Designing a minibinder for the UPF0122 protein TR13x_02585

The target is the UPF0122 protein TR13x_02585 from Bacillota, or possibly one domain of it. Its site is mostly helical, with aromatic and aliphatic side chains among charged ones. All structures and outcomes here come from computation, not measurement.

Target sequence: MFEKAVKMGLLFDFYGKLLSDRQYTIIEMYYIHDLSLSEIGEQLNISRQGVHDILKRAEKRLLNYEEKLGLVEKFLKDKDKIKIILKRLNLIKNDLKLGRLEDINSYVIDIENIALDILDNDQEVK

The starting binder, 70 residues long: MDTEERIIFRFLLPRVLWIARKNGVGPRVQRAIRASGGNPEEALQVAIVKLLADEVEDDARRARRRRRRR

Modelled complex:
């Protein structure tokens, strides 16, 4: 629920050019510029219900494109993996400062495995 | 876009190409990318559009049919 607005923003960034001009405008106004349905209706001279209907169709199209390609999901998962790599690098740096070598090899192996996972293009389809 | 996101963005293009190969349109998508002139963001957008070309055309057909019923 909290993640829906973030996910819709990413879907729009990746797939927005595939929408009609009206759908593009309404998604942008609602999710990027945080306008209410009533405010969008006033600006576009259509009813609030008309805005809602167009928004729902646009959301469905963006989700359908993501179901076929999975680019937003991969982007988010890879971003989390990069964060883990950076955390492991910080652990290495701190342990080296303290002369602690016991865990460094395991951190390096973790980093290597996560990097290979980022490069894996052969993903399971749901 | 920060540094991590730029790195991740660059690796999404190989995934789009992998999907294109799986769907039988790999050479067509690669040709479109080469014709786009090399901007990485534009290359990714060109690849996405080319990969989904049939879906985009189907959406346009449905929109025209709804307008004609007025």
């Amino acid at each position: 629920m909290f993640e829906k607005a973030v996910k819709m923003g990413l879907l729009f960034d990746f797939y927005g050019k595939l929408l009609s001009d009206r759908q593009y405008t309404i998604i942008e106004m609602y999710y990027i510029h945080d306008l209410s349905l009533s405010e969008i209706g006033e600006q576009l001279n259509i009813s609030r219900q008309g805005v809602h209907d167009i928004l729902k169709r646009a959301e469905k199209r963006l989700l359908n494109y993501e179901e076929k390609l999975g680019l937003v999901e991969k982007f988010l998962k890879d971003k989390d993996k990069i964060k883990i790599i950076l955390k492991r690098l910080n652990l290495i740096k701190n342990d080296l400062k303290l002369g602690r070598l016991e865990d460094i090899n395991s951190y390096v192996i973790d980093i290597e495995n996560i990097a290979l996972d980022i490069l894996d293009n052969d993903q399971e389809v749901k | 876009m920060d540094t991590e996101e730029r790195i991740i963005f660059r690796f999404l293009l190989p995934r789009v190409l992998w999907i294109a190969r799986k769907n039988g349109v790999g050479p067509r998508v690669q040709r479109a990318i080469r014709a786009s002139g090399g901007n990485p963001e534009e290359a990714l957008q060109v690849a996405i559009v080319k990969l989904l070309a049939d879906e985009v055309e189907d959406d346009a057909r449905r929109a025209r049919r709804r307008r004609r019923r007025r």

The binder meets the target through helices 1 and 3. Every swap is in the binder, and each candidate is compared with the parent, the best design so far.

1. Ile8Leu/Leu52Ile is predicted to diminish binding. In the parent, Ile8 on helix 1 rests against target Phe75, Asp78, Lys79 and Ile82, and Leu52 on helix 3 against target Leu18, Tyr65 and Leu69. Both swaps move a branch point while keeping size, which could spoil a close fit, but the candidate has no reliable pose to inspect.

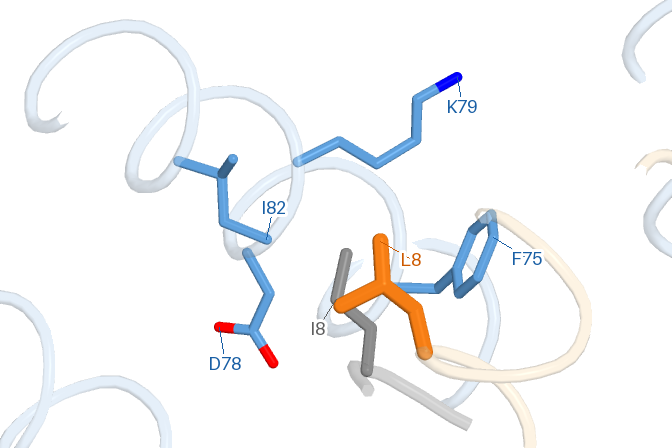
Ile8Leu beside target Phe75, Asp78, Lys79 and Ile82, with the old side chain gray, the new one orange and target residues blue. In every panel, a dashed line is a polar contact in that particular model; some don't hold up in repeat predictions, and the text doesn't count them.

2. Trp18Arg/Leu52Ile/Asp59Glu is expected to hurt. Binder Trp18 lies against target Asn121 and Asp122, while binder Asp59 makes a salt bridge with target Arg61 and a hydrogen bond to Tyr65. The model cannot place this candidate with confidence, and no single swap can be blamed.

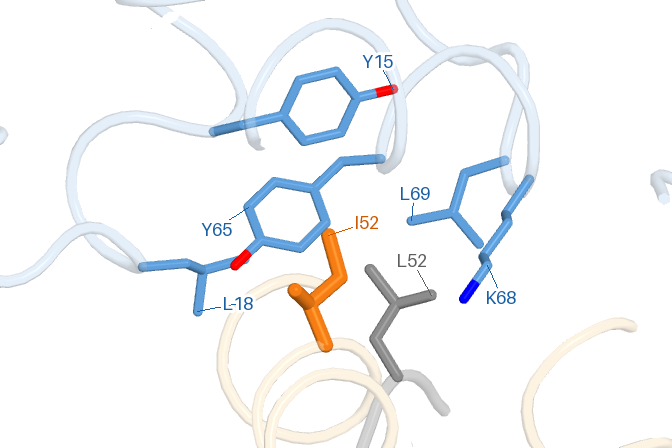
Leu52Ile near target Leu18, Tyr65 and Leu69.

3. With Phe11Tyr/Leu12Phe/Asp59Leu, the predicted effect is negative. Binder Phe11 touches target Leu119, and binder Leu12 sits among target Phe14, Lys74 and Phe75. The pose becomes uncertain; crowding at position 12 or loss of the acid facing target Arg61 might contribute.

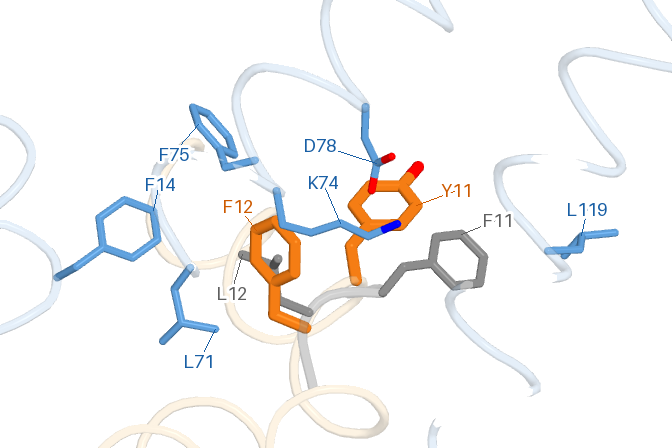
Leu12Phe and Phe11Tyr with target Phe14, Lys74, Phe75 and Leu119.

4. Pro14Ala/Ile48Val/Asp59Phe is less likely to bind, by the model. Binder Pro14 only grazes target Asn121, but binder Ile48 fits against target Phe14, Tyr15 and Leu71. Valine offers that patch less surface, and phenylalanine cannot form a salt bridge. Without a dependable pose, both explanations are tentative.

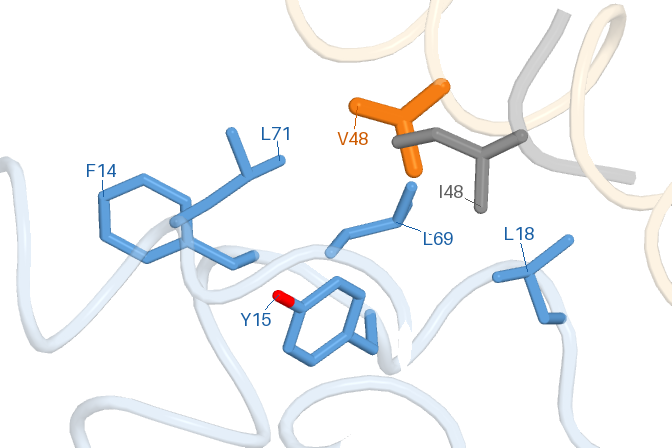
Ile48Val near target Phe14, Tyr15 and Leu71.

5. Phe11Asn/Ile19Asn is predicted to be damaging. These helix 1 residues cover target Leu119 and Leu69, respectively. No convincing complex emerges, perhaps because small polar amides are poor partners for leucines.

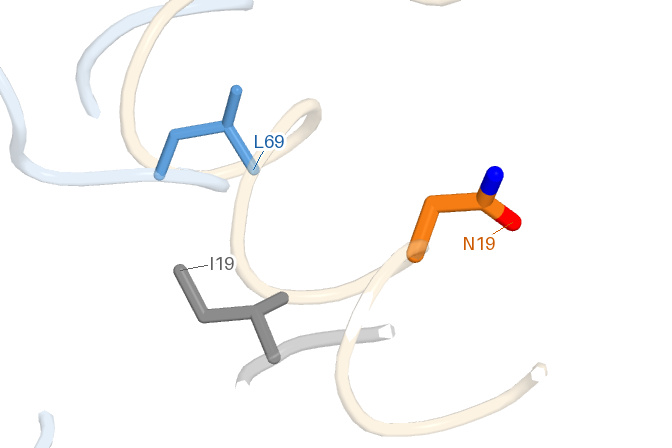
Ile19Asn by target Leu69, with the candidate overlaid on the parent's pose.

6. The model expects Lys50Pro/Leu51Ala/Asp59Glu to hurt. Binder Lys50 has no lasting target contact, but proline could disrupt helix 3, and alanine shortens the side chain that meets target Leu69. The candidate's placement is unresolved.

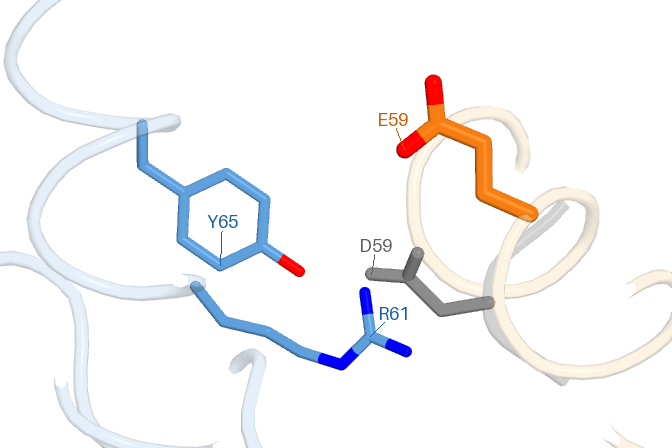
Asp59Glu near target Arg61 and Tyr65, with the candidate overlaid on the parent's pose.

7. Thr3Ile/Asp59Glu is predicted to boost binding and becomes the parent. Binder position 3 makes no steady contact in either form. Glu59 keeps the salt bridge to target Arg61 but lacks aspartate's hydrogen bond to Tyr65, so the contacts do not explain the gain. Asp59Glu also appears in candidates 2 and 6, whose losses may therefore owe more to their other swaps.

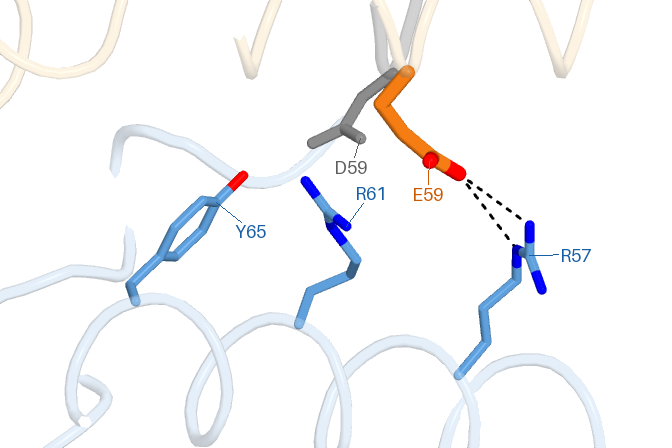
Asp59Glu with target Arg57, Arg61 and Tyr65.

8. Ile8Leu/Leu52Ile, made on this parent, is predicted to diminish binding sharply. It again reshapes the side chains facing target Phe75 and Tyr65, and again yields no trustworthy pose.

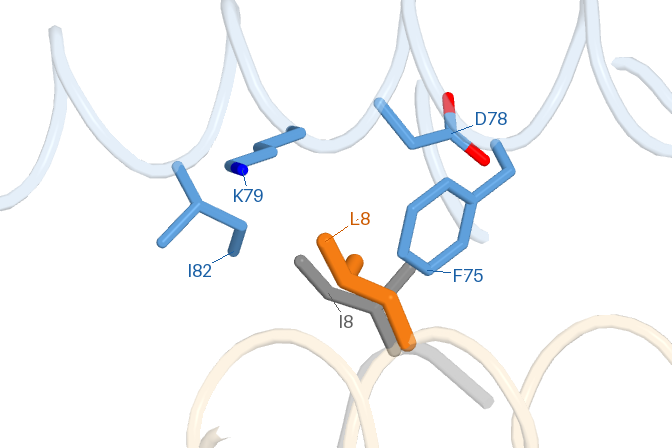
Ile8Leu beside target Phe75, Asp78, Lys79 and Ile82.

9. Ile8Leu alone is predicted to be tolerated, with no clear change, and the parent stays. Leucine reaches the same four target residues as isoleucine, and binder Trp18 adds a contact with target Gln123. This points to Leu52Ile, alone or in combination, as the trouble in candidate 8.

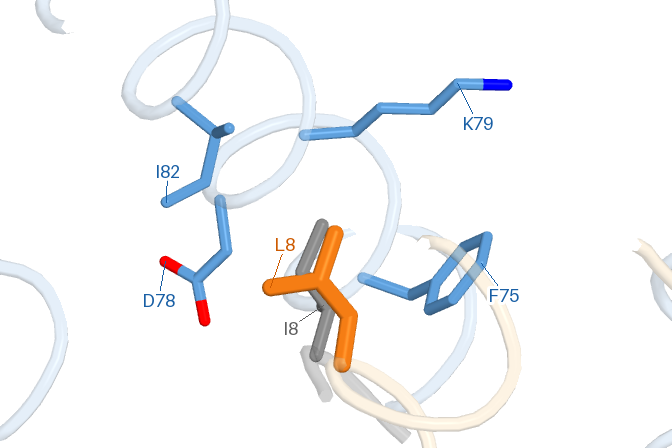
Ile8Leu against target Phe75, Asp78, Lys79 and Ile82.

10. Glu41Tyr/Leu52Ile is expected to hurt badly. Binder Glu41, on helix 3, has no steady contact to lose, whereas Leu52 sits on the target's hydrophobic surface. The pose is unreliable, as in every Leu52Ile candidate so far. Isoleucine, branched next to the backbone, may suit this helical position less well.

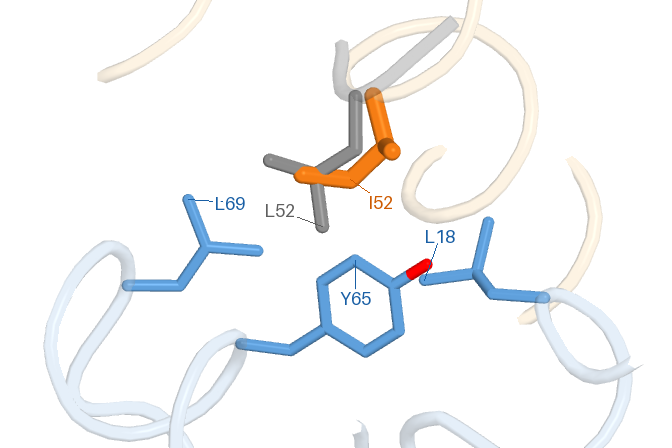
Leu52Ile by target Leu18, Tyr65 and Leu69.

11. For Lys22Ala/Leu51Lys, the predicted effect is strongly negative. Binder Lys22 makes no regular contact, while Leu51 lies against target Leu69. Putting a charge against that leucine is a plausible cause, though the model finds no firm pose to confirm it.

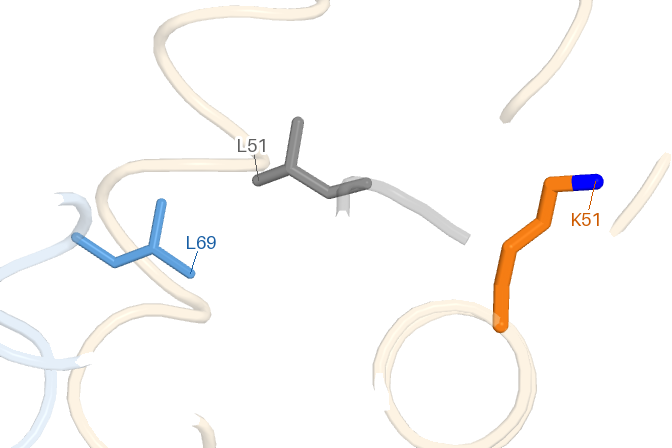
Leu51Lys by target Leu69, with the candidate overlaid on the parent's pose.

12. Arg6Ala/Trp18Arg/Ala43Lys is predicted to be advantageous, and all three swaps carry forward. Binder positions 6 and 43 have no steady target contact before or after. Like tryptophan, Arg18 rests on target Asp122, but it adds a hydrogen bond to that residue's backbone and brings a complementary charge.

Elsewhere, binder Arg15 gains a hydrogen bond to the backbone of target Leu69 and leaves the like charge of target Lys74. Binder Glu5 loses its contact with target Phe75 and its salt bridge to Lys79. No swap can be credited individually.

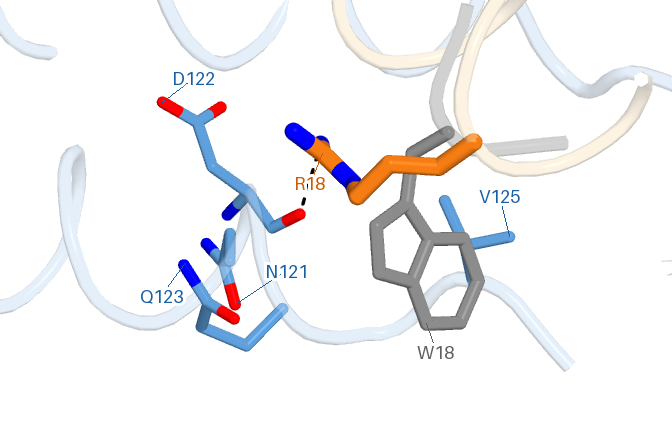
Trp18Arg with target Asn121, Asp122, Gln123 and Val125.

13. Ile8Leu/Val56Ala is much less likely to bind, by the model. In this parent, binder Ile8 only brushes target Phe75, and leucine restores contact with Phe75, Asp78, Lys79 and Ile82. Binder Phe11 also gains target Leu119. However, Ala56 no longer reaches target Leu18 as valine does, and binder Ile19 loses target Val125. Uncovering Leu18 may outweigh the gains.

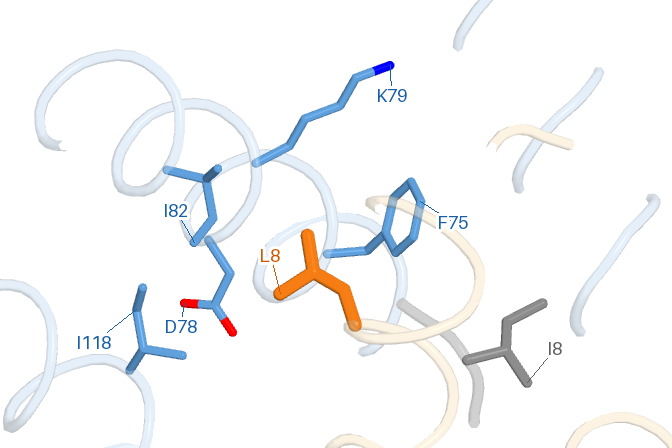
Ile8Leu near target Phe75, Asp78, Lys79 and Ile82, with the old binder overlaid on the new pose.

14. Ile8Leu/Phe11Leu is expected to help and becomes the parent. Binder Leu8 makes the same four contacts as in candidate 13, Leu11 keeps phenylalanine's contact with target Ile118, and binder Phe9 now meets target Phe75. Helix 1 may be seated better, though the two swaps' shares are unknown. The contrast also casts more suspicion on Val56Ala.

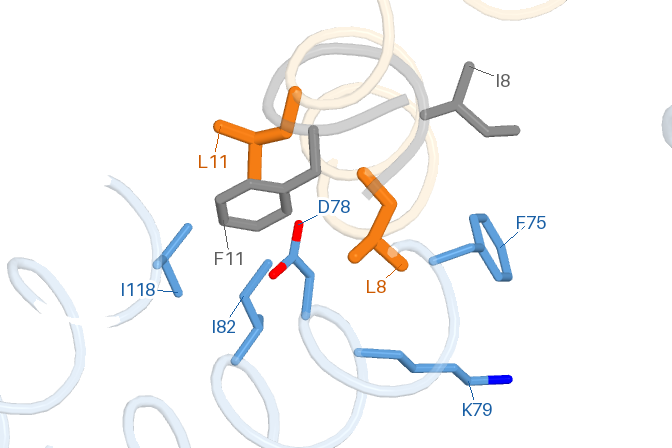
Ile8Leu and Phe11Leu with target Phe75, Ile82 and Ile118, with the old binder overlaid on the new pose.

15. Phe9Asn is predicted to be highly damaging. The binder's ring lies against target Phe14 and Phe75, which asparagine scarcely reaches. This single swap suggests that the aromatic pair needs a large nonpolar partner.

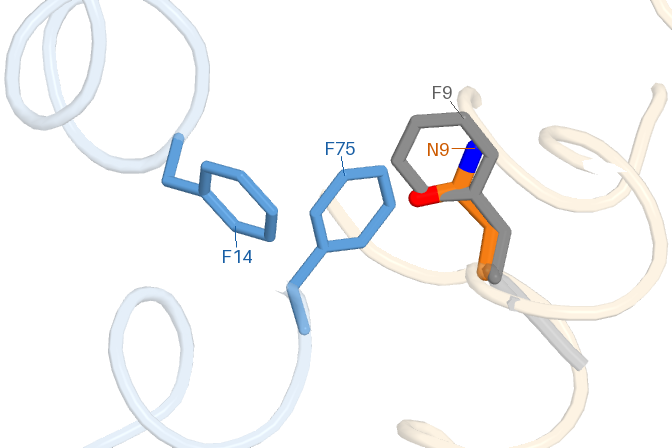
Phe9Asn beside target Phe14 and Phe75.

16. Glu41Tyr/Leu52Ile leaves predicted binding about unchanged on this parent, which is retained. Binder Tyr41 forms a hydrogen bond to the backbone of target Asp13, and Ile52 keeps leucine's contacts with target Leu18 and Tyr65. Its helix 3 neighbors Leu51 and Val56, however, lose target Leu69 and Leu18, respectively, so gain and loss may cancel. Compared with candidate 10, the same pair fares differently on a different parent.

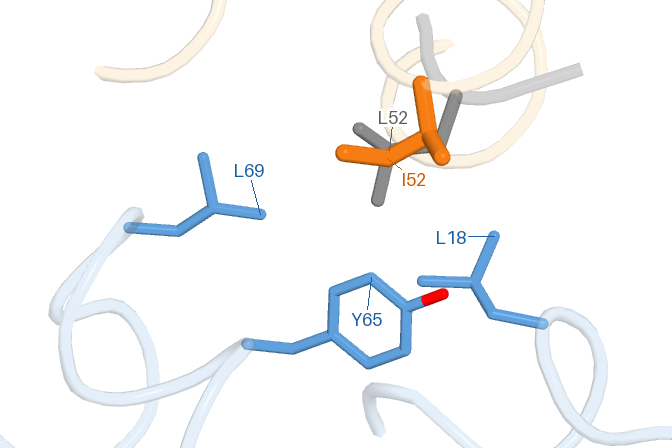
Leu52Ile with target Leu18, Tyr65 and Leu69.

17. Glu5Ser is predicted to diminish binding greatly. Binder Glu5 has no steady contact in this parent, whereas serine touches target Phe75 and hydrogen-bonds to Lys79. Binder Leu52 also gains target Leu69. Yet binder Leu8 loses target Ile82, and Leu11 loses target Ile118. Helix 1 may shift at the expense of more valuable hydrophobic packing.

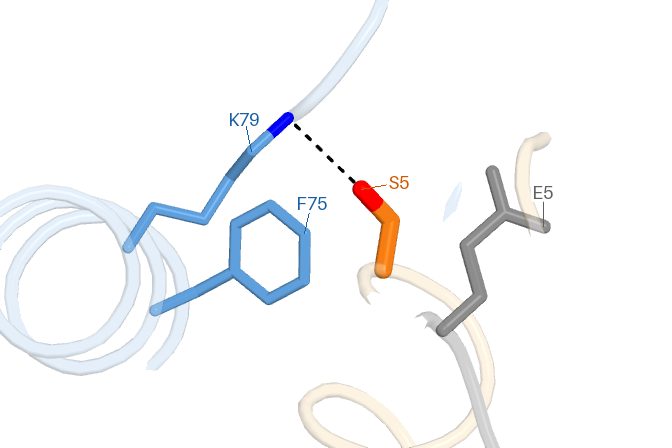
Glu5Ser with target Phe75 and Lys79.

18. With Glu41Tyr alone, the predicted effect is positive, and the swap is kept. Where glutamate makes no lasting contact, tyrosine hydrogen-bonds to the backbone of target Asp13; it also removes a negative charge near that acid. Since candidate 16 differs only by Leu52Ile, isoleucine there appears to erase this benefit.

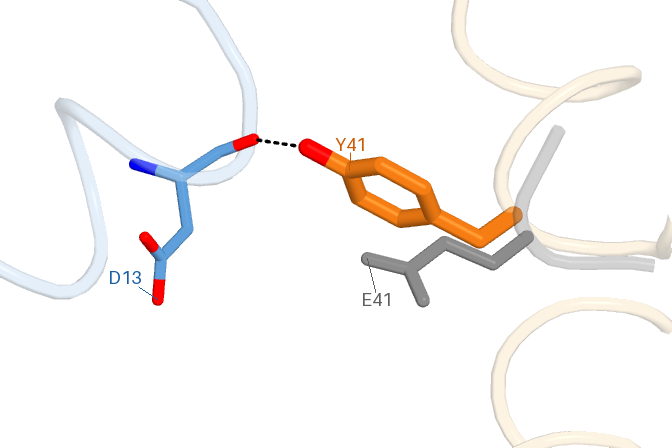
Glu41Tyr beside target Asp13.

Candidate 18 is the best design overall, with a confidently modelled interface and far better predicted binding than the start. It carries Thr3Ile/Arg6Ala/Ile8Leu/Phe11Leu/Trp18Arg/Glu41Tyr/Ala43Lys/Asp59Glu.

Final sequence: MDIEEAILFRLLLPRVLRIARKNGVGPRVQRAIRASGGNPYEKLQVAIVKLLADEVEDEARRARRRRRRR

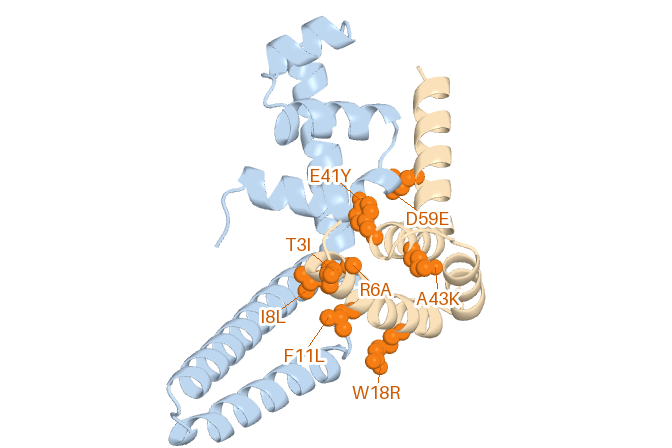
The final complex, with the target pale blue, the binder pale orange and side chains that differ from the start as orange spheres.

The predictions favor a hydrophobic face spread across two binder helices. On helix 1, Leu8, Phe9 and Leu12 surround target Phe75, Leu11 meets target Ile118, and Val16 and Ile19 cover target Leu71 and Leu69. On helix 3, Leu44, Ile48, Leu51, Leu52 and Val56 together cover target Phe14, Tyr15, Leu18, Tyr65 and Leu69.

Around this face, the predictions favor polar partners: binder Tyr41 and Gln45 for the target backbone at Asp13, Arg18 for target Asp122, and the acids Glu55 and Glu59 facing target Lys68 and Arg61. Of these, only Tyr41 is tested alone.

The clearest swaps to avoid are Phe9Asn and Glu5Ser, and leucine is preferred to isoleucine at binder position 52. On evidence from combined swaps, the predictions also disfavor shrinking Ile48 or Val56, making positions 11, 19 or 51 strongly polar, and placing proline within helix 3.